# Editing a nanobody against Halomonas pyruvate kinase

The target was pyruvate kinase from Halomonas, possibly a single domain of it.

Target sequence: MAAIACMTSTGYTPLIASRIRSGLPIVGLAHNPVAQRRMALYRGVISLPFDTSEMDAAELNDRAMALLVERAIAEPGDHVILTRGDHMNAHGGTNTLKILDVNESHRAG

Starting nanobody, numbered sequentially along the chain like the target: QVQLVESGGGLVQAGGSLRLSCAASGSDISDYLVGWYRQAPGKQRELVAAIIGDIGEDYADSVKGRFTLSRDNAKNTVYLQMNSLKPEDTAVYYCNVDDYEDYWGQGTQVTVSS

Predicted starting complex, target first:
């Protein structure tokens, strides 16, 4: 497990998640500047701008993993816990806490 | 889609108690951060209390020791128990579910008289 990634509009999800003291990096993924600035003030939270408002859920997950690889937070072969909802589990069977595999397809080039 | 409905607001005397409910439909909110915000007339909306699953809770300093979050996952509902209410707690209280695109309820009025 390389990281916990939190998709967030408020910046508070990664803040509270950082209190787990898991030893994992906590990454806050936000599209709005208020959340980005709020997260930049937190110890133990990595704030990454993440503007993908027109992507479906699978594209969001892949884009998030690719960003983690680009920023050297994760590598192919790693697992990442992702907190996100695409319409709060509207897609069959998956909840908002997912363990995702980072693959070579997430590496640029 | 997710719909959030707040309830439990009303008029109460100082020192009294109210219990707010945020009931969600359309999706399970048990693993999301659910936040209670409030907005008094002429003031900005502020976070009061937030809960994320079994992981943690946080409270604004002005309400610590007086307000308590809880949840009932079978009912897909988060509660805010408000004790020792003060006139300063008078506001519209909003429920929020945090995500990439977050969700808000319509709000419930809490009025605390002296």
């Amino acid at each position: 497990m390389a990281a916990i990634a939190c998709m967030t509009s408020t910046g508070y999800t990664p803040l509270i998640a950082s209190r787990i003291r898991s030893g994992l990096p906590i990454v806050g993924l936000a599209h709005n500047p208020v959340a980005q600035r709020r997260m930049a003030l937190y110890r133990g939270v990595i704030s990454l701008p993440f503007d993908t408002s027109e992507m479906d859920a699978a594209e969001l997950n892949d884009r998030a993993m690719a960003l983690l690889v680009e920023r050297a937070i994760a590598e192919p072969g790693d697992h990442v816990i992702l907190t996100r909802g695409d319409h709060m589990n509207a897609h069959g069977g998956t909840n908002t806490l997912k363990i995702l595999d980072v693959n070579e397809s997430h590496r640029a080039g | 889609q997710v719909q959030l409905v707040e309830s439990g607001g009303g008029l109460v005397q100082a020192g009294g108690s109210l219990r707010l409910s945020c009931a969600a439909s359309g999706s399970d909110i048990s693993d999301y951060l659910v936040g209670w915000y409030r907005q008094a007339p002429g003031k900005q909306r502020e976070l009061v209390a937030a809960i994320i699953g079994d992981i943690g809770e946080d409270y604004a300093d002005s309400v610590k020791g007086r307000f308590t979050l809880s949840r009932d996952n079978a009912k897909n509902t988060v509660y805010l128990q408000m004790n020792s209410l003060k006139p300063e707690d008078t506001a519209v209280y909003y429920c929020n579910v945090d995500d990439y695109e977050d969700y808000w309820g319509q709000g419930t009025q809490v009025t605390v008289s002296s």

All structures and binding outcomes here were computed predictions, not measurements.

## D99→N/Y100→F

In CDR3, D99 hydrogen-bonded through its backbone to target S9. Y100 packed against target M7, H31 and F50 and bonded to the backbone of F50 and T52. Predicted binding fell sharply. The candidate had no reliable pose, so the loss could not be assigned to either the missing charge or the missing hydroxyl.

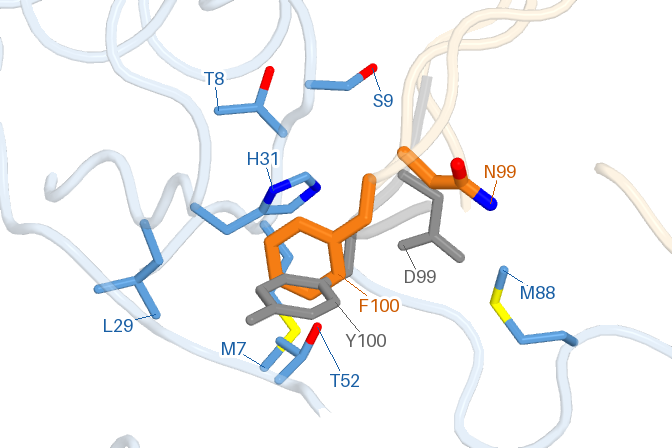
D99→N/Y100→F near target M7, S9, H31 and T52, with old side chains gray, new ones orange and target residues blue. Only one of the repeated predictions is pictured each time, with dashes for its possible hydrogen bonds; the text goes by what most predictions agree on, which may be fewer bonds.

## Y32→N

Y32, in CDR1, lay against target R84, G85 and M88 and bonded to the G85 backbone. This candidate was predicted to bind more strongly and became the running best. Asparagine kept the G85 bond, while binder S27 and D28 gained backbone contacts with target D86. Removing the ring may have let CDR1 settle against this loop, outweighing some packing lost by binder L47 and D58.

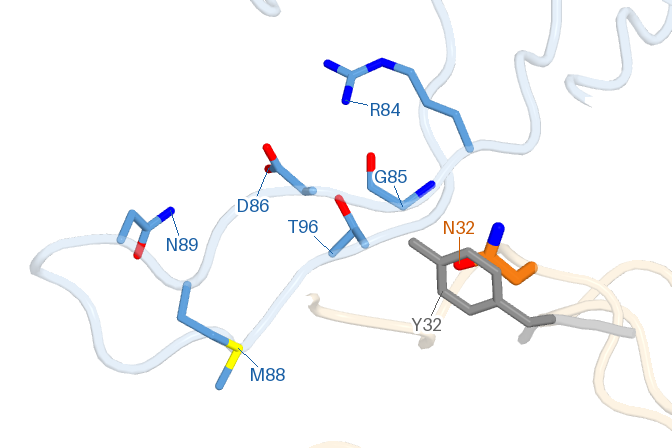
Y32→N near target R84, G85, D86 and M88.

## D98→H

D98, in CDR3, hydrogen-bonded to target T8, S9, T10 and T13, reaching both side chains and backbone. In this binder, histidine greatly reduced predicted binding, and no dependable pose emerged. A small carboxylate suits a loop rich in hydroxyls and backbone amides, and a bulkier, largely neutral ring probably could not reproduce that network.

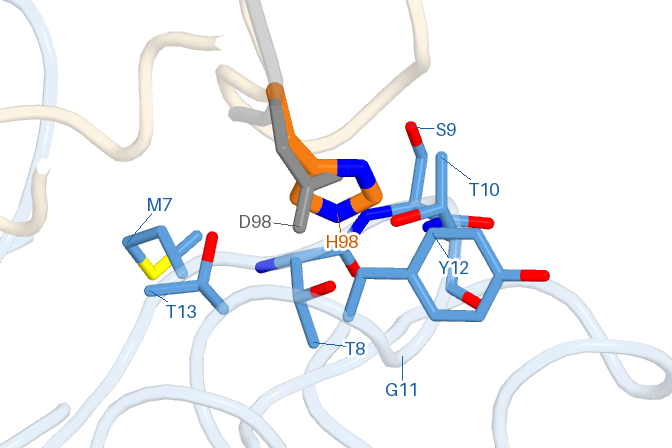
D98→H near target T8, S9, T10 and T13.

## I55→D

In the running best, I55 of CDR2 packed against I4 on a target strand. Aspartate was predicted to strongly disfavor complex formation. The model found no convincing arrangement, plausibly because a charge had replaced a hydrocarbon contact on a nonpolar surface.

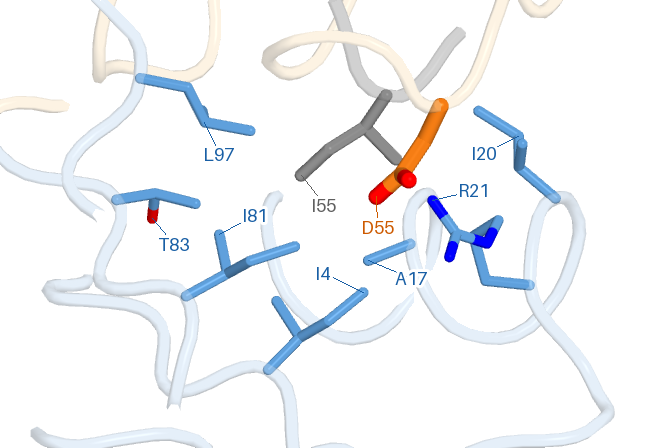
I55→D near target I4, I20, I81 and L97.

## I55→Y

The same isoleucine, resting on target I4, next became tyrosine. This badly impaired modelled binding. The ring packed on target L97, the pose shifted, and binder I52 lost target T13 and I16. Together with the aspartate result, this suggested that the site preferred a compact, nonpolar side chain.

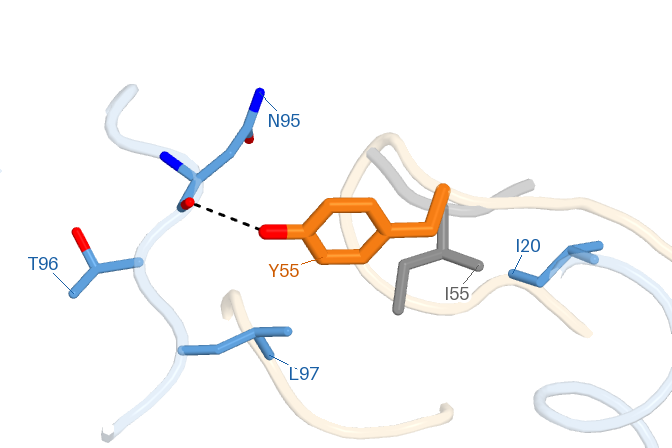
I55→Y near target I20, N95, T96 and L97.

## G26→L

G26, in CDR1, only grazed target H87 and M88. Predicted binding by the leucine candidate trailed that of the running best. Leucine made no better contact there, and elsewhere the changes were mixed: binder Y100 gained target F50, while I52 and I55 lost packing. The cause was unclear, though the loop may have needed glycine's flexibility.

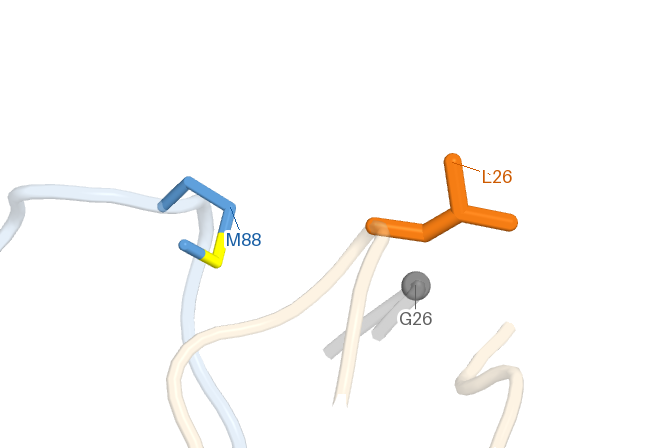
G26→L near target M88.

## I52→L/G56→N/D99→P

In CDR2, I52 packed on the target helix at T13, I16 and A17, and G56 brushed target I20. Binder D99 bonded to target S9 and G85. Computed binding dropped steeply, with no trustworthy pose. Proline lacks an amide hydrogen and could have disrupted the backbone pairing with S9, but no edit was isolated.

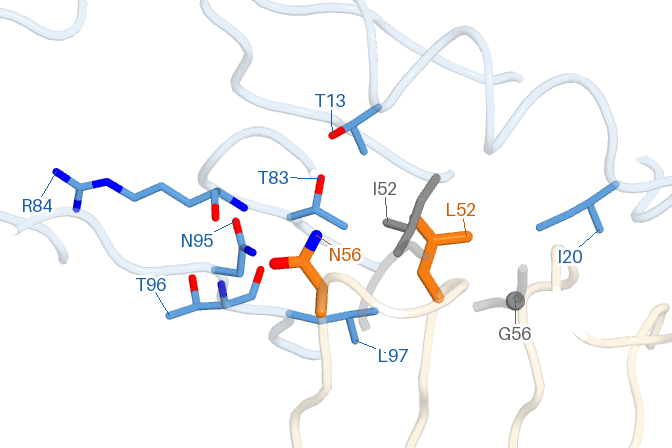
I52→L and G56→N near target T13, I20, T83 and L97.

## I52→S/D98→H/D99→N

These edits involved binder I52, on the target helix, and both CDR3 aspartates at the target's S9 loop. The candidate was predicted to bind far less strongly than the running best and could not be placed reliably. D98→H had done as much alone, so little could be learned about its companions.

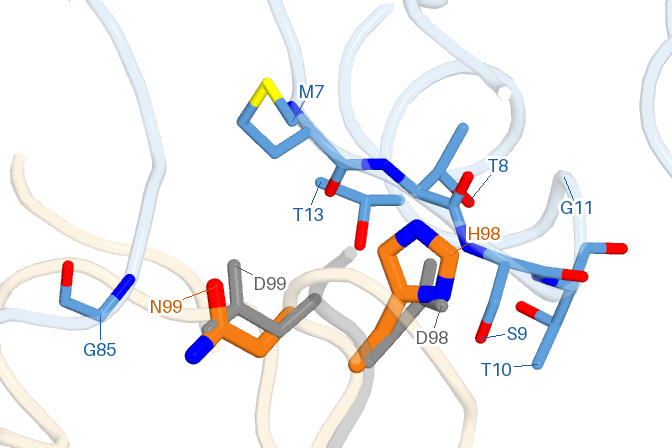
D98→H and D99→N near target T8, S9, T10, T13 and G85.

## L33→H/D99→N

L33, in CDR1, packed on target T13 and I16, while binder D99 held target S9 and G85. The pair severely reduced predicted binding and left no credible pose. Histidine may have been too polar for the helix face, although every candidate carrying D99→N had also fared very poorly.

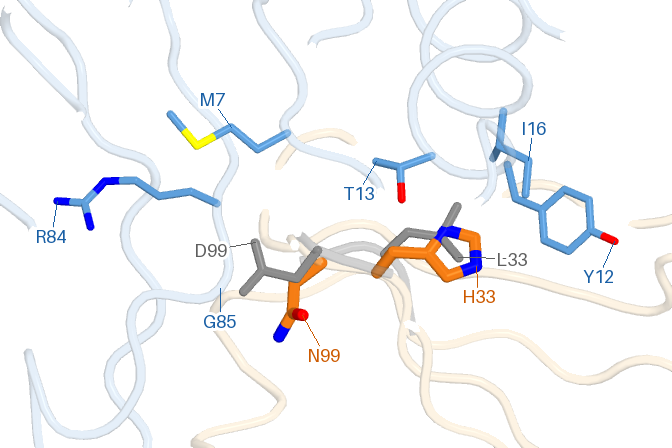
L33→H/D99→N near target M7, T13, I16 and G85.

## D31→N/I52→L/E101→G

Binder D31 bonded to the backbone of target L97, I52 lay on target T13, I16 and A17, and E101 in CDR3 bonded to target H31. Together the edits were predicted to favor complex formation, and all three entered the running best.

N31 bonded to the backbone of target R84 and K98 and packed on L97 and K98. L52 moved to target I4 and T83, and the G101 backbone bonded to target S9. The neutral replacements may have allowed a closer fit, but credit could not be divided. Leucine at 52, part of an earlier loss, was evidently tolerable in this company.

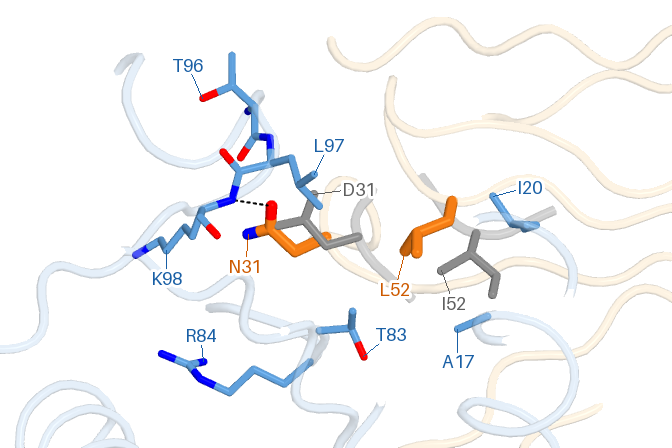
D31→N and I52→L near target T83, R84, L97 and K98.

## L33→T/G101→L/D102→N

Binder L33 now covered target T13, I16 and A17. In CDR3, G101 and D102 both bonded through their backbones to target S9, and D102 also touched T10. The edits greatly impaired predicted binding. In a shifted pose, T33 reached only T13, with a new hydrogen bond, and both of those S9 bonds disappeared. Reduced helix coverage and a disturbed CDR3 probably both contributed.

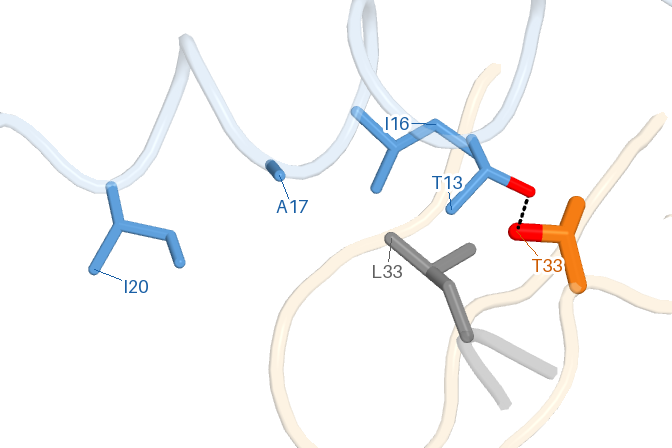
L33→T near target T13, I16, A17 and I20.

## D28→W/L33→I/G101→A

D28, in CDR1, paired with the backbone of target D86 and packed on D86 and M88. Binder L33 sat on the helix, and G101 bonded to target S9. Modelled binding fell far short of the running best. The pose moved, with W28 on target G92 and G93, I33 off A17, and A101 no longer bonded to S9. Tryptophan's bulk may have displaced CDR1, though the other edits were equally open to suspicion.

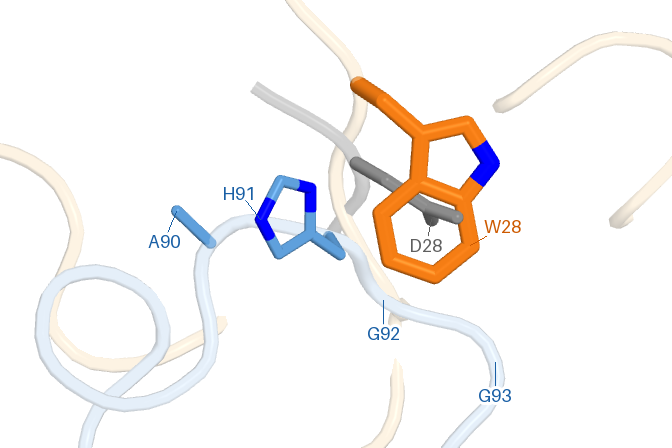
D28→W near target A90, H91, G92 and G93.

## N31→T/N32→D/E57→M

Binder N31 engaged target R84, L97 and K98, and N32 touched R84 and bonded to G85. E57, in CDR2, hardly reached target I20. Predicted binding went far down, and no firm pose remained. Disturbing the two asparagines seemed the likelier cause, since they made most of these contacts, but neither was changed alone.

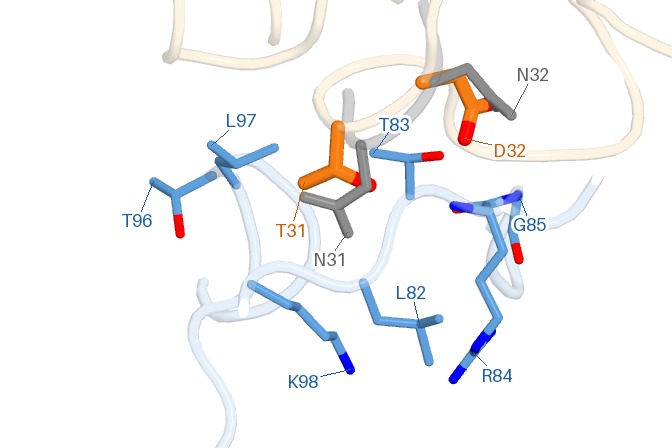
N31→T and N32→D near target R84, G85, L97 and K98.

## S30→I/G101→S

S30, in CDR1, packed on target N95, and binder G101 bonded to target S9. This candidate was predicted to bind less strongly than the running best. I30 added contact with target H91, but binder N31 lost its bonds to R84 and K98, and S101 only skimmed S9. Leucine, alanine and serine at 101 had now each coincided with loss of that bond, hinting that the backbone needed glycine, although all came with other edits.

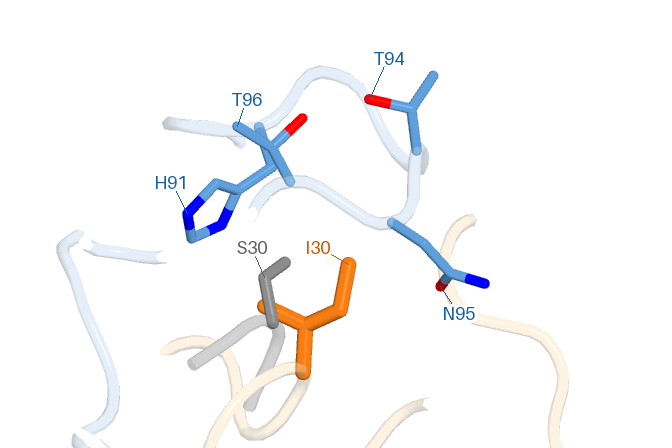
S30→I near target H91, T94, N95 and T96.

## D99→E

Binder D99 packed on target M7 and R84, paired with the S9 backbone and bonded to G85. The extra methylene markedly reduced predicted binding. Glutamate kept the S9 pairing but lost the other contacts, and the pose shifted, costing CDR1 contacts with target R84, D86 and N95. With charge unchanged, side-chain length was the likely problem.

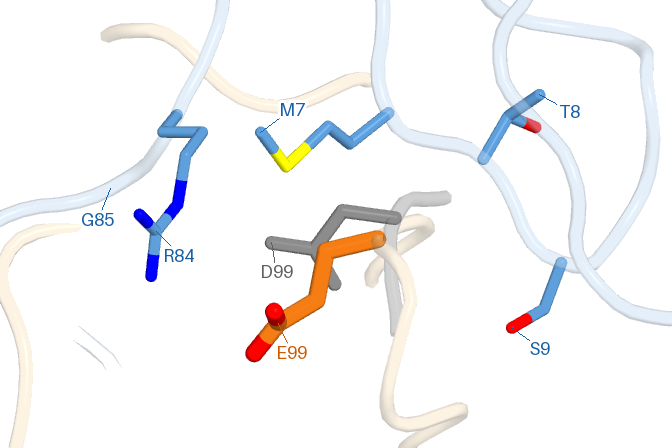
D99→E near target M7, S9, R84 and G85.

## D28→I/D58→N

Binder D28 lay against target D86 and M88. D58, in CDR2, packed on target R19 and I20 and formed a salt bridge with R19. The pair was predicted to favor complex formation and was carried forward.

I28 made no lasting target contact, and N58 kept the packing without the salt bridge. CDR1 rearranged, with S27 bonding to target D86, S30 pairing with the L97 backbone and N31 bonding to T94. Removing an acid from beside D86 may have relieved repulsion, but the two edits were not separated.

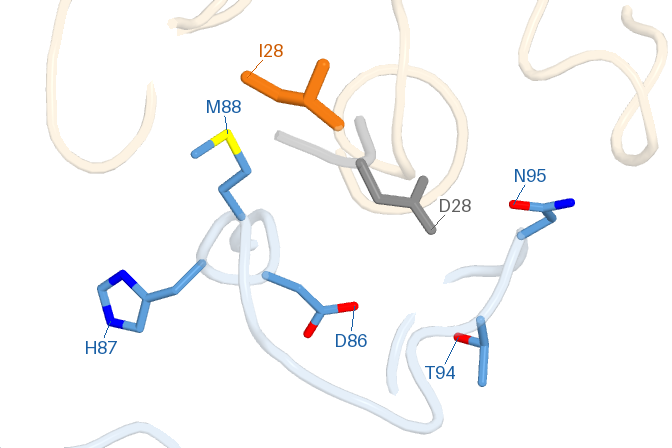
D28→I near target D86, H87, M88 and N95.

## The final design

The best design carried D28→I/D31→N/Y32→N/I52→L/D58→N/E101→G. It had a confidently modelled interface and was predicted to bind far better than the starting nanobody.

Final sequence: QVQLVESGGGLVQAGGSLRLSCAASGSIISNNLVGWYRQAPGKQRELVAAILGDIGENYADSVKGRFTLSRDNAKNTVYLQMNSLKPEDTAVYYCNVDDYGDYWGQGTQVTVSS

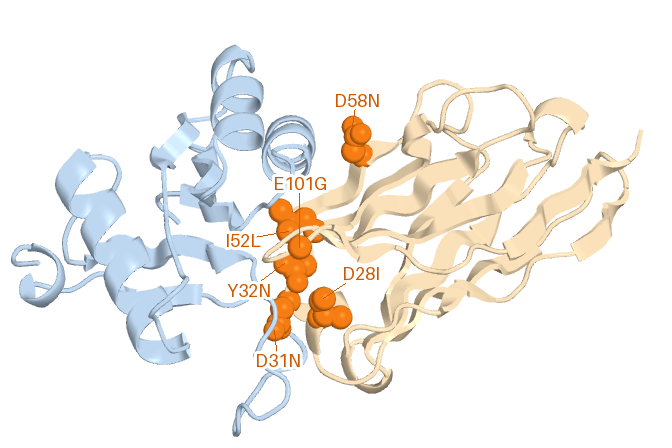
The final complex, with the target pale blue, the binder pale orange and side chains that differ from the start as orange spheres.

## What this target wants

The predictions favored a CDR3 anchored on the target's T8–T13 segment, with aspartate at binder 98 accepting hydrogen bonds and a second short aspartate at 99. Binder Y100 packed on target M7, L60, R84 and H87, and glycine at 101 appeared to help the backbone reach target S9.

In CDR1, they favored small, neutral hydrogen-bonding residues (S27, S30, N31 and N32) against the target's R84–D86 and T94–K98 loops. Aliphatic side chains suited the nonpolar surface: binder L33 and L47 on the helix around target I16, L52 on target I4 and L97, and I55 on target R21 and I81. The salt bridge to target R19 was dispensable, at least alongside D28→I.

They argued against histidine at 98, glutamate at 99, aspartate or tyrosine at 55, and leucine at 26. Other replacements at 99, replacing L33 and adding a side chain at 101 also looked unfavorable, though that evidence came only from combined edits.